The target is an HD domain-containing protein from Actinomycetes.

Target sequence: MISAALHRALTASGDPTLRPLPDQVVALLETLHAPPRLAAHLRAVHDVAAQLTDALVDRFPQVSVDRAAVLFGAATHDIGKVRHPEELSGPGSAHEAAGYDLLREHGVAAPLARFARTHASWHQDGVGVDDLLVSVADKVWKGKRVTDLEGLLVDHLADVTGRERWSVFLDLDDLLDRIAADADRRLAFQAIHPVRDPHGAADR

Starting minibinder sequence: SARFAELKDYFDDDLFRYLFDNLSDDGFRLVMRARRAGDMDTVDAVLERELTEEELQTVLDSIERIKRERQ

In silico complex, binder last:
Amino acid sequence: MISAALHRALTASGDPTLRPLPDQVVALLETLHAPPRLAAHLRAVHDVAAQLTDALVDRFPQVSVDRAAVLFGAATHDIGKVRHPEELSGPGSAHEAAGYDLLREHGVAAPLARFARTHASWHQDGVGVDDLLVSVADKVWKGKRVTDLEGLLVDHLADVTGRERWSVFLDLDDLLDRIAADADRRLAFQAIHPVRDPHGAADR
Amino acid sequence: SARFAELKDYFDDDLFRYLFDNLSDDGFRLVMRARRAGDMDTVDAVLERELTEEELQTVLDSIERIKRERQ
Repeated sequence: MISAALHRALTASGDPTLRPLPDQVVALLETLHAPPRLAAHLRAVHDVAAQLTDALVDRFPQVSVDRAAVLFGAATHDIGKVRHPEELSGPGSAHEAAGYDLLREHGVAAPLARFARTHASWHQDGVGVDDLLVSVADKVWKGKRVTDLEGLLVDHLADVTGRERWSVFLDLDDLLDRIAADADRRLAFQAIHPVRDPHGAADR
Repeated sequence: SARFAELKDYFDDDLFRYLFDNLSDDGFRLVMRARRAGDMDTVDAVLERELTEEELQTVLDSIERIKRERQ
């Protein structure tokens, strides 16, 4: 029942080696017949979210992060592109509400489903560190640096640690720069997986 | 000839804080990265674009203060 292209996207090692998605997310992507490129994208962002979260807690041990929620959020943030495949390589935000609804329809609790709706929006009140980590991972995986988003994370870290903002800024910048260094390799991994399944019937 | 080439060697926490307070976040990030890479022409360009002449003089005075403290 699983397409060969989707299976390859979910299981390929990548370079650098990518963490597997959570089993729940793999099962959901298979059920939804997700585009292989979407699966590869989610793997890349999920792996960066894991690196970012672990390095952040190591460097700033006072911060409280729900690691499982951040990794699930990163693994599912773009899942609504199953309903809006034009947004895989084109503009638009329709996948955000669609992704939230899709996760809710499949029994994902609202707190865990929220990242699909919120990952591209960090200017609202009540945005927490878990939300910021998903949003930052979704930029840094491809080497993109977003100053105002990163500044919100600096503010949270400075508040919880009591450190001066300039010092936190420098530590976070160094951490993000190291993660961003693999961006070209992550983009290359994503690019080898097709947007649509090859024609299996056309092979015959 | 970078006007601020000595920032490669003469920095302290007070000067970091001064630059953080007076540069944009993008400017501060770029200055710190360029300095670490030895690209002092980029450091000069950012400082001269974002700081007033009074602030630029404060950076130069800070360099001289740091040099005295390390004698």

Every structure and effect reported here comes from computational prediction, not measurement.

## Mutant 1

The binder takes Phe16→Ala in helix 2 and Arg33→Lys in helix 3. Phe16 rests against target Trp166, while Arg33 forms a salt bridge with target Asp177 but sits near the like-charged target Arg145.

The pair is predicted to improve binding greatly, and this mutant becomes the current lead. Lys33 bridges target Asp173, Asp174 and Asp177 without that close approach to Arg145. Ala16 still touches Trp166 and binder Phe28 now joins it, though binder Asp26 loses a hydrogen bond to target Thr147. Better charge matching and closer aromatic packing may both contribute, but neither mutation is tested alone.

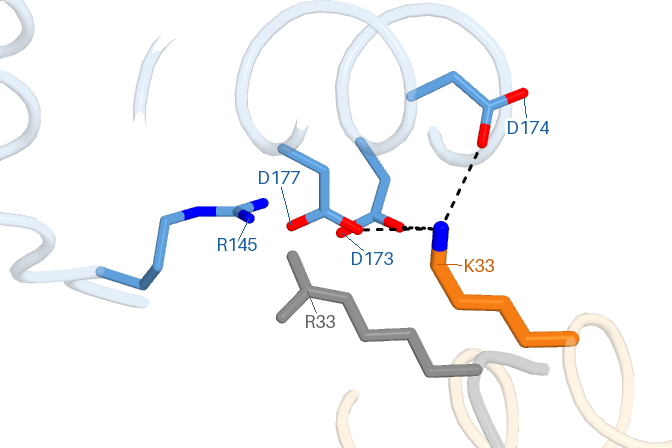
Arg33→Lys, with the old side chain in gray, the new one in orange, and target Arg145, Asp173, Asp174 and Asp177 in blue. Dashes in these pictures mark polar contacts in a single prediction; a bond that most other predictions lack is treated as absent in the text.

## Mutant 2

Lys33→Ile and Arg36→Gly change two basic residues in helix 3. Lys33 pairs with the three target aspartates, and Arg36 with one of them, Asp174.

Predicted binding is severely impaired, and the binder has no reliable placement on the target. Removing two positive charges opposite an acidic patch is a likely cause, and glycine may also loosen the helix.

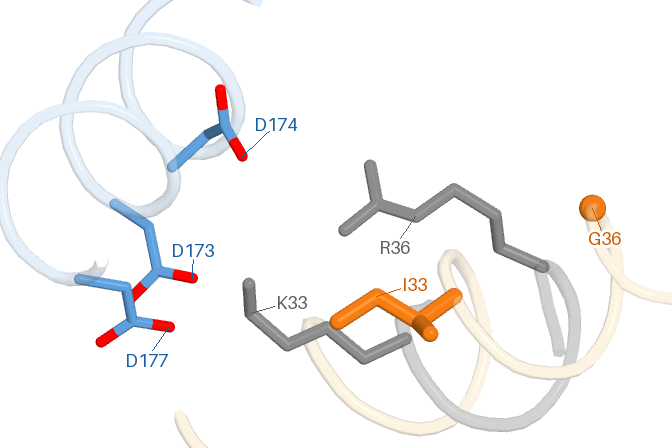
Lys33→Ile and Arg36→Gly, with target Asp173, Asp174 and Asp177.

## Mutant 3

This mutant combines Phe20→Tyr and Arg29→His. In helix 2, Phe20 lies against target Arg165, Trp166 and Phe169. In helix 3, Arg29 touches target Phe169 and bridges Asp173, close to Arg145.

Together they are predicted to impair binding sharply. Tyr20 gains a hydrogen bond to Arg165 but leaves Phe169, and His29 holds Asp173 by a hydrogen bond in place of the salt bridge. Binder Asp25, Phe28 and Lys33 lose contact with target Thr147, Trp166 and Asp173, respectively. The new hydrogen bonds seem a poor exchange for packing and charge pairing.

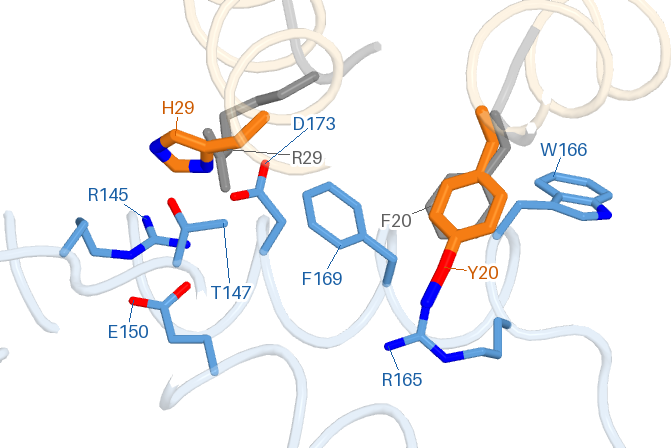
Arg29→His and Phe20→Tyr, with target residues including Arg165, Trp166, Phe169 and Asp173.

## Mutant 4

Phe20→Ser removes the ring beside target Arg165, Trp166 and Phe169, and Lys33→Glu reverses the charge facing the target aspartates.

The prediction is a large impairment of binding, with no dependable bound arrangement. Serine is probably too small and polar to cover the aromatic surface, while glutamate would be repelled by the acidic patch.

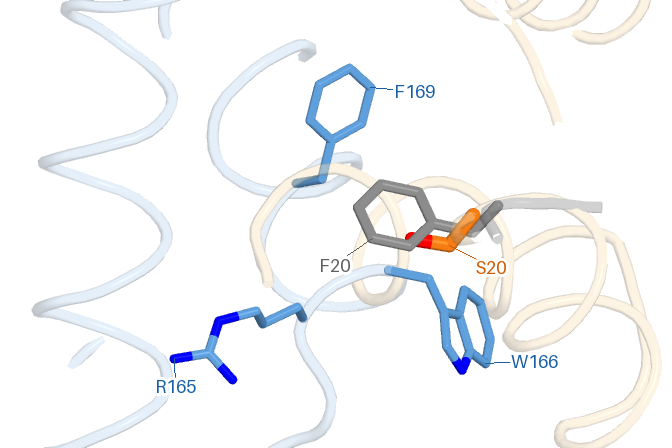
Phe20→Ser laid onto the current lead's pose, with target Arg165, Trp166 and Phe169.

## Mutant 5

Here Phe20→Ile comes with Asp25→Arg. Both original residues touch target Phe169, and Asp25, in helix 3, also meets target Thr147.

These mutations are predicted to impair binding heavily. The modelled complex is too uncertain to assign contacts. Branched isoleucine may be a poor substitute for a flat ring, and arginine could bring positive charge near target Arg145.

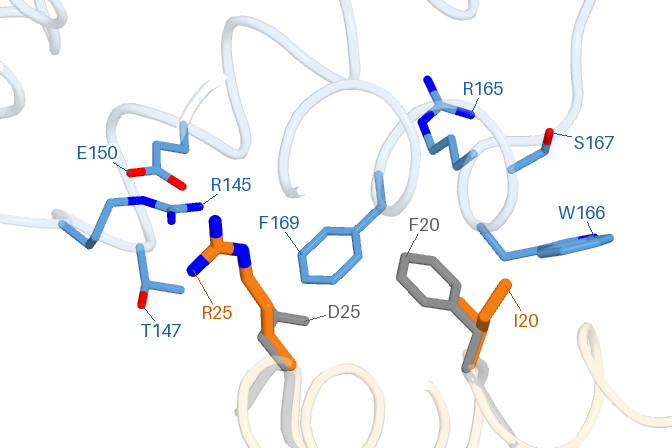
Asp25→Arg and Phe20→Ile laid onto the current lead's pose, with target residues including Arg145, Thr147, Trp166 and Phe169.

## Mutant 6

The mutations are Arg17→Asn and Lys33→Trp. Arg17, in helix 2, bridges target Glu164 and leans on Trp166, while Lys33 faces the aspartates.

Binding is expected to be much impaired, and no clear docking emerges. Each mutation removes a charge partner for the target, which could weaken both ends of the interface at once.

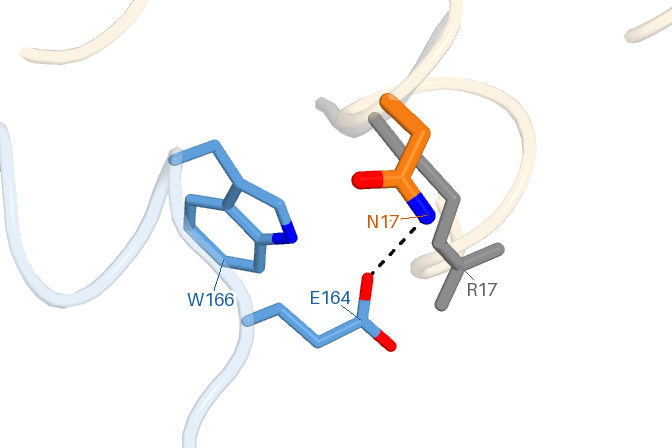
Arg17→Asn, with target Glu164 and Trp166.

## Mutant 7

Phe28→Val and Met32→Tyr alter the nonpolar face of helix 3. Phe28 contacts target Trp166, Phe169 and Leu170, and Met32 also touches Leu170.

A major impairment of binding is predicted, leaving the binder's position unresolved. Valine probably cannot span the surface that Phe28 covers, and tyrosine may fit less easily than flexible methionine.

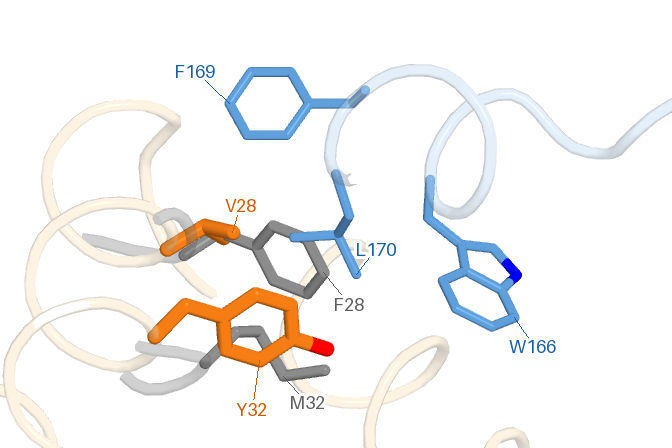
Phe28→Val and Met32→Tyr, with target Trp166, Phe169 and Leu170.

## Mutant 8

Ala16→Leu enlarges a side chain touching target Trp166, and Arg36→Leu replaces a salt-bridge partner of target Asp174.

The combination is predicted to impair binding. Leu16 still meets Trp166, but binder Phe28 no longer does, and Leu36 makes no lasting target contact. Binder Asp26 regains its hydrogen bond to target Thr147, which apparently does not offset the lost bridge and ring contact.

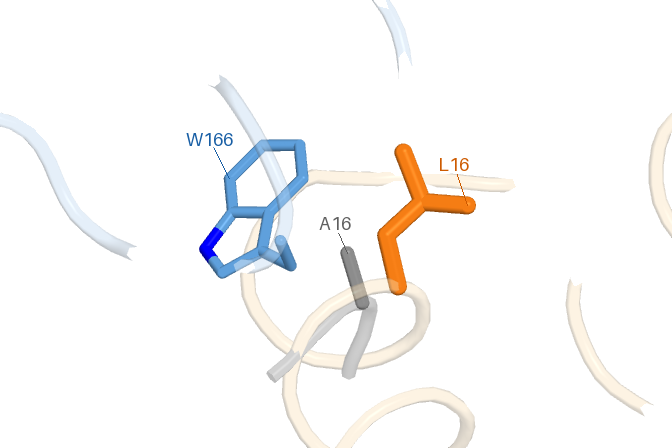
Ala16→Leu, with target Trp166.

## Mutant 9

Asp13→Ile changes a helix 2 residue lying against target Trp166, while Lys33→Asn changes the partner of the three aspartates.

In the prediction, binding is strongly impaired and the complex has no trustworthy geometry. Short, neutral asparagine cannot reproduce lysine's salt bridges, a plausible cause, although Ile13 may contribute.

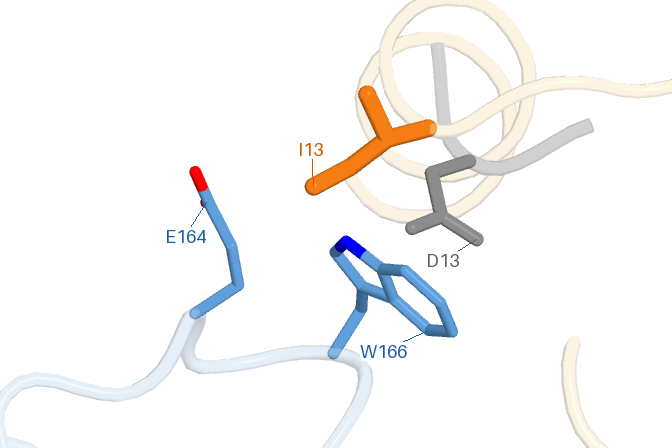
Asp13→Ile, with target Glu164 and Trp166.

## Mutant 10

Asp13→Asn and Phe20→Leu both affect neighbors of target Trp166, with Phe20 also reaching Arg165 and Phe169.

They are predicted to impair binding greatly, and new contacts cannot be read with confidence. Leucine keeps position 20 nonpolar, so ring shape may matter there, but the loss of charge at position 13 cannot be excluded.

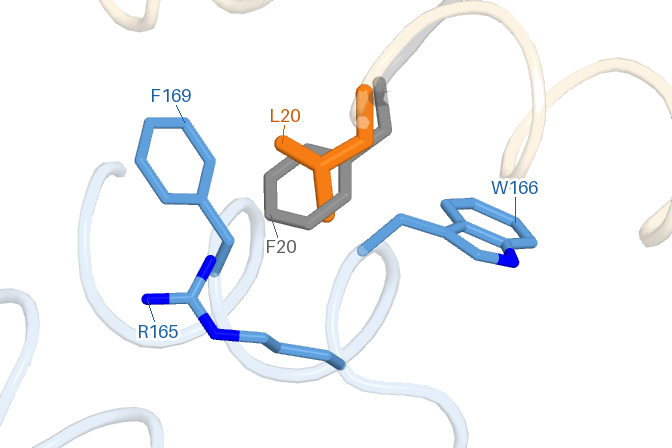
Phe20→Leu, with target Arg165, Trp166 and Phe169.

## Mutant 11

Ala16→Met and Arg17→Ile are adjacent in helix 2. Both original residues touch target Trp166, and Arg17 also pairs with target Glu164.

Predicted binding is impaired. Met16 stays on Trp166, whereas Ile17 leaves it and rests against Glu164 without a salt bridge. Binder Asp13 also loses Trp166. The missing charge pair and thinner coverage of the tryptophan are likely reasons.

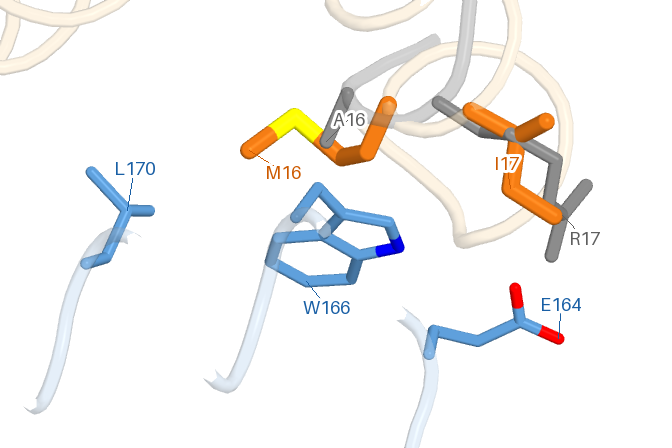
Arg17→Ile and Ala16→Met, with target Glu164, Trp166 and Leu170.

## Mutant 12

Helix 3 takes Asp26→Pro and Met32→Glu. Asp26 only grazes target Thr147, and Met32 sits against target Leu170.

This pair is expected to impair binding. Pro26 has no persistent target contact, and Glu32 remains on Leu170. With so little change in contacts, the cost may come from placing a charge against leucine, or from proline constraining the backbone.

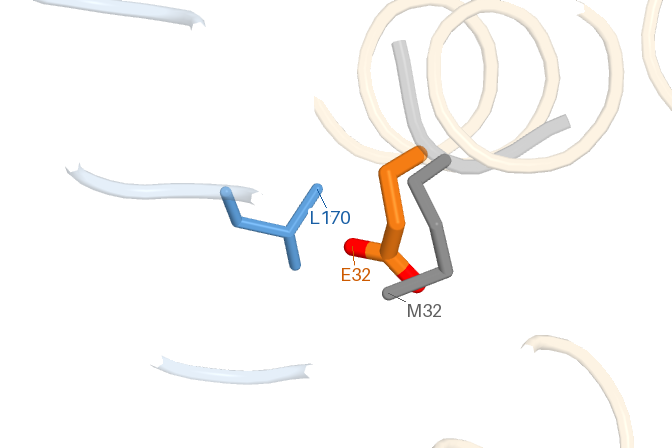
Met32→Glu, with target Leu170.

## Mutant 13

The mutations are Leu30→Arg in helix 3 and Glu55→Gln in helix 5. Neither original residue consistently touches the target.

They are predicted to improve binding, so both carry forward into the current lead. The new residues also stay off the target, and contacts do not explain the gain. One possibility is that a more positive net charge suits the acidic site.

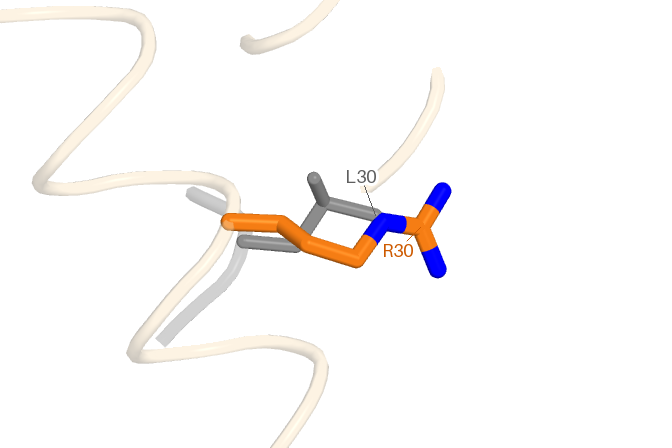
Leu30→Arg, with no target residue close enough to be drawn.

## Mutant 14

Met32→Gly removes the side chain on target Leu170, and Lys33→Arg restores the starting residue opposite the three aspartates.

Relative to the current lead, predicted binding is badly impaired. Gly32 loses Leu170, and Arg33 bridges only Asp177 while again approaching target Arg145. Binder Arg36 picks up target Asp173, but binder Phe28 loses target Trp166. Lost packing and a less suitable charge position probably both count.

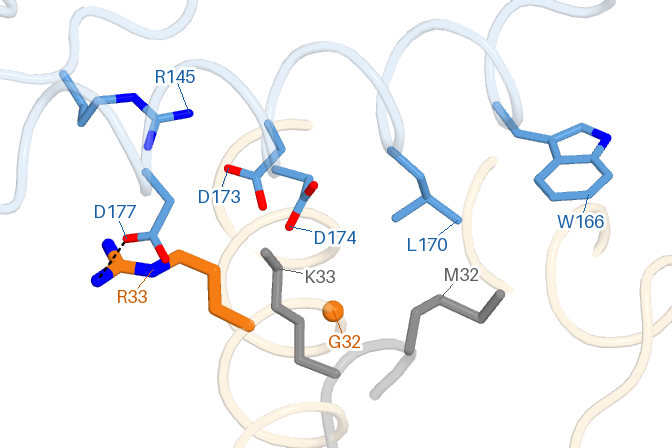
Lys33→Arg and Met32→Gly, with target Arg145, Trp166, Leu170, Asp173, Asp174 and Asp177.

## Mutant 15

Asp25→His changes a residue touching target Thr147 and Phe169. Asp44→Glu changes one in helix 4 with no regular target contact.

Predicted binding is essentially unchanged, and the current lead stays. His25 keeps both contacts and Glu44 adds none, suggesting that position 25 does not need a negative charge.

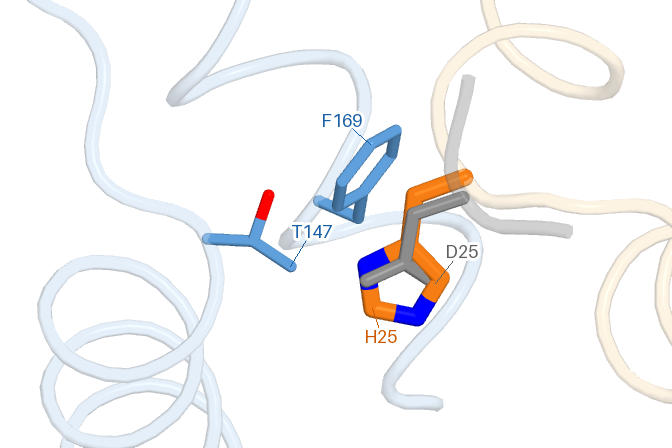
Asp25→His, with target Thr147 and Phe169.

## What the predictions favor

The best design overall is mutant 13, carrying Phe16→Ala, Leu30→Arg, Arg33→Lys and Glu55→Gln. Its interface is modelled with confidence, and it is predicted to bind far better than the start.

Final sequence: SARFAELKDYFDDDLARYLFDNLSDDGFRRVMKARRAGDMDTVDAVLERELTEEQLQTVLDSIERIKRERQ

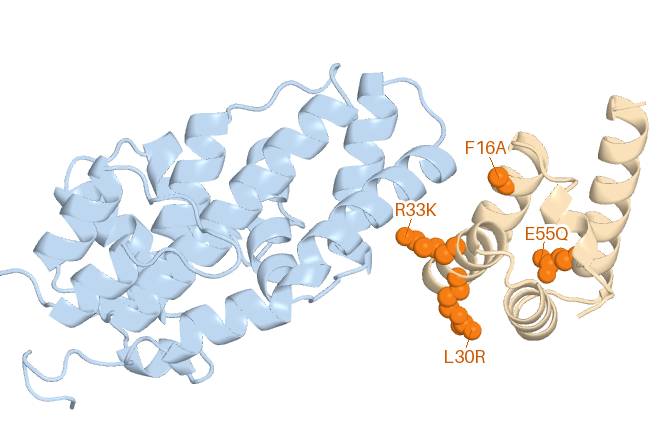
The final complex, with the target in pale blue, the binder in pale orange, and side chains that differ from the start as orange spheres.

The predictions favor nonpolar cover for target Trp166, Phe169 and Leu170, supplied by binder Phe20, Phe28 and Met32, with alanine sufficient at position 16. Binder Asp13 and Asp25 line the edges, and position 25 also accepts histidine. Around this core, positive side chains meet the target's acids: Arg17 pairs with Glu164, Arg29 with Asp173, Arg36 with Asp174, and Lys33 with Asp173, Asp174 and Asp177. Lysine appears to suit position 33 better than arginine, which lies near target Arg145.

Because every mutant carries two mutations, these individual preferences are inferences. Taken together, the predictions argue against replacing the two core phenylalanines, putting glycine, glutamate or tyrosine at position 32, or giving up the salt bridges, even for new hydrogen bonds.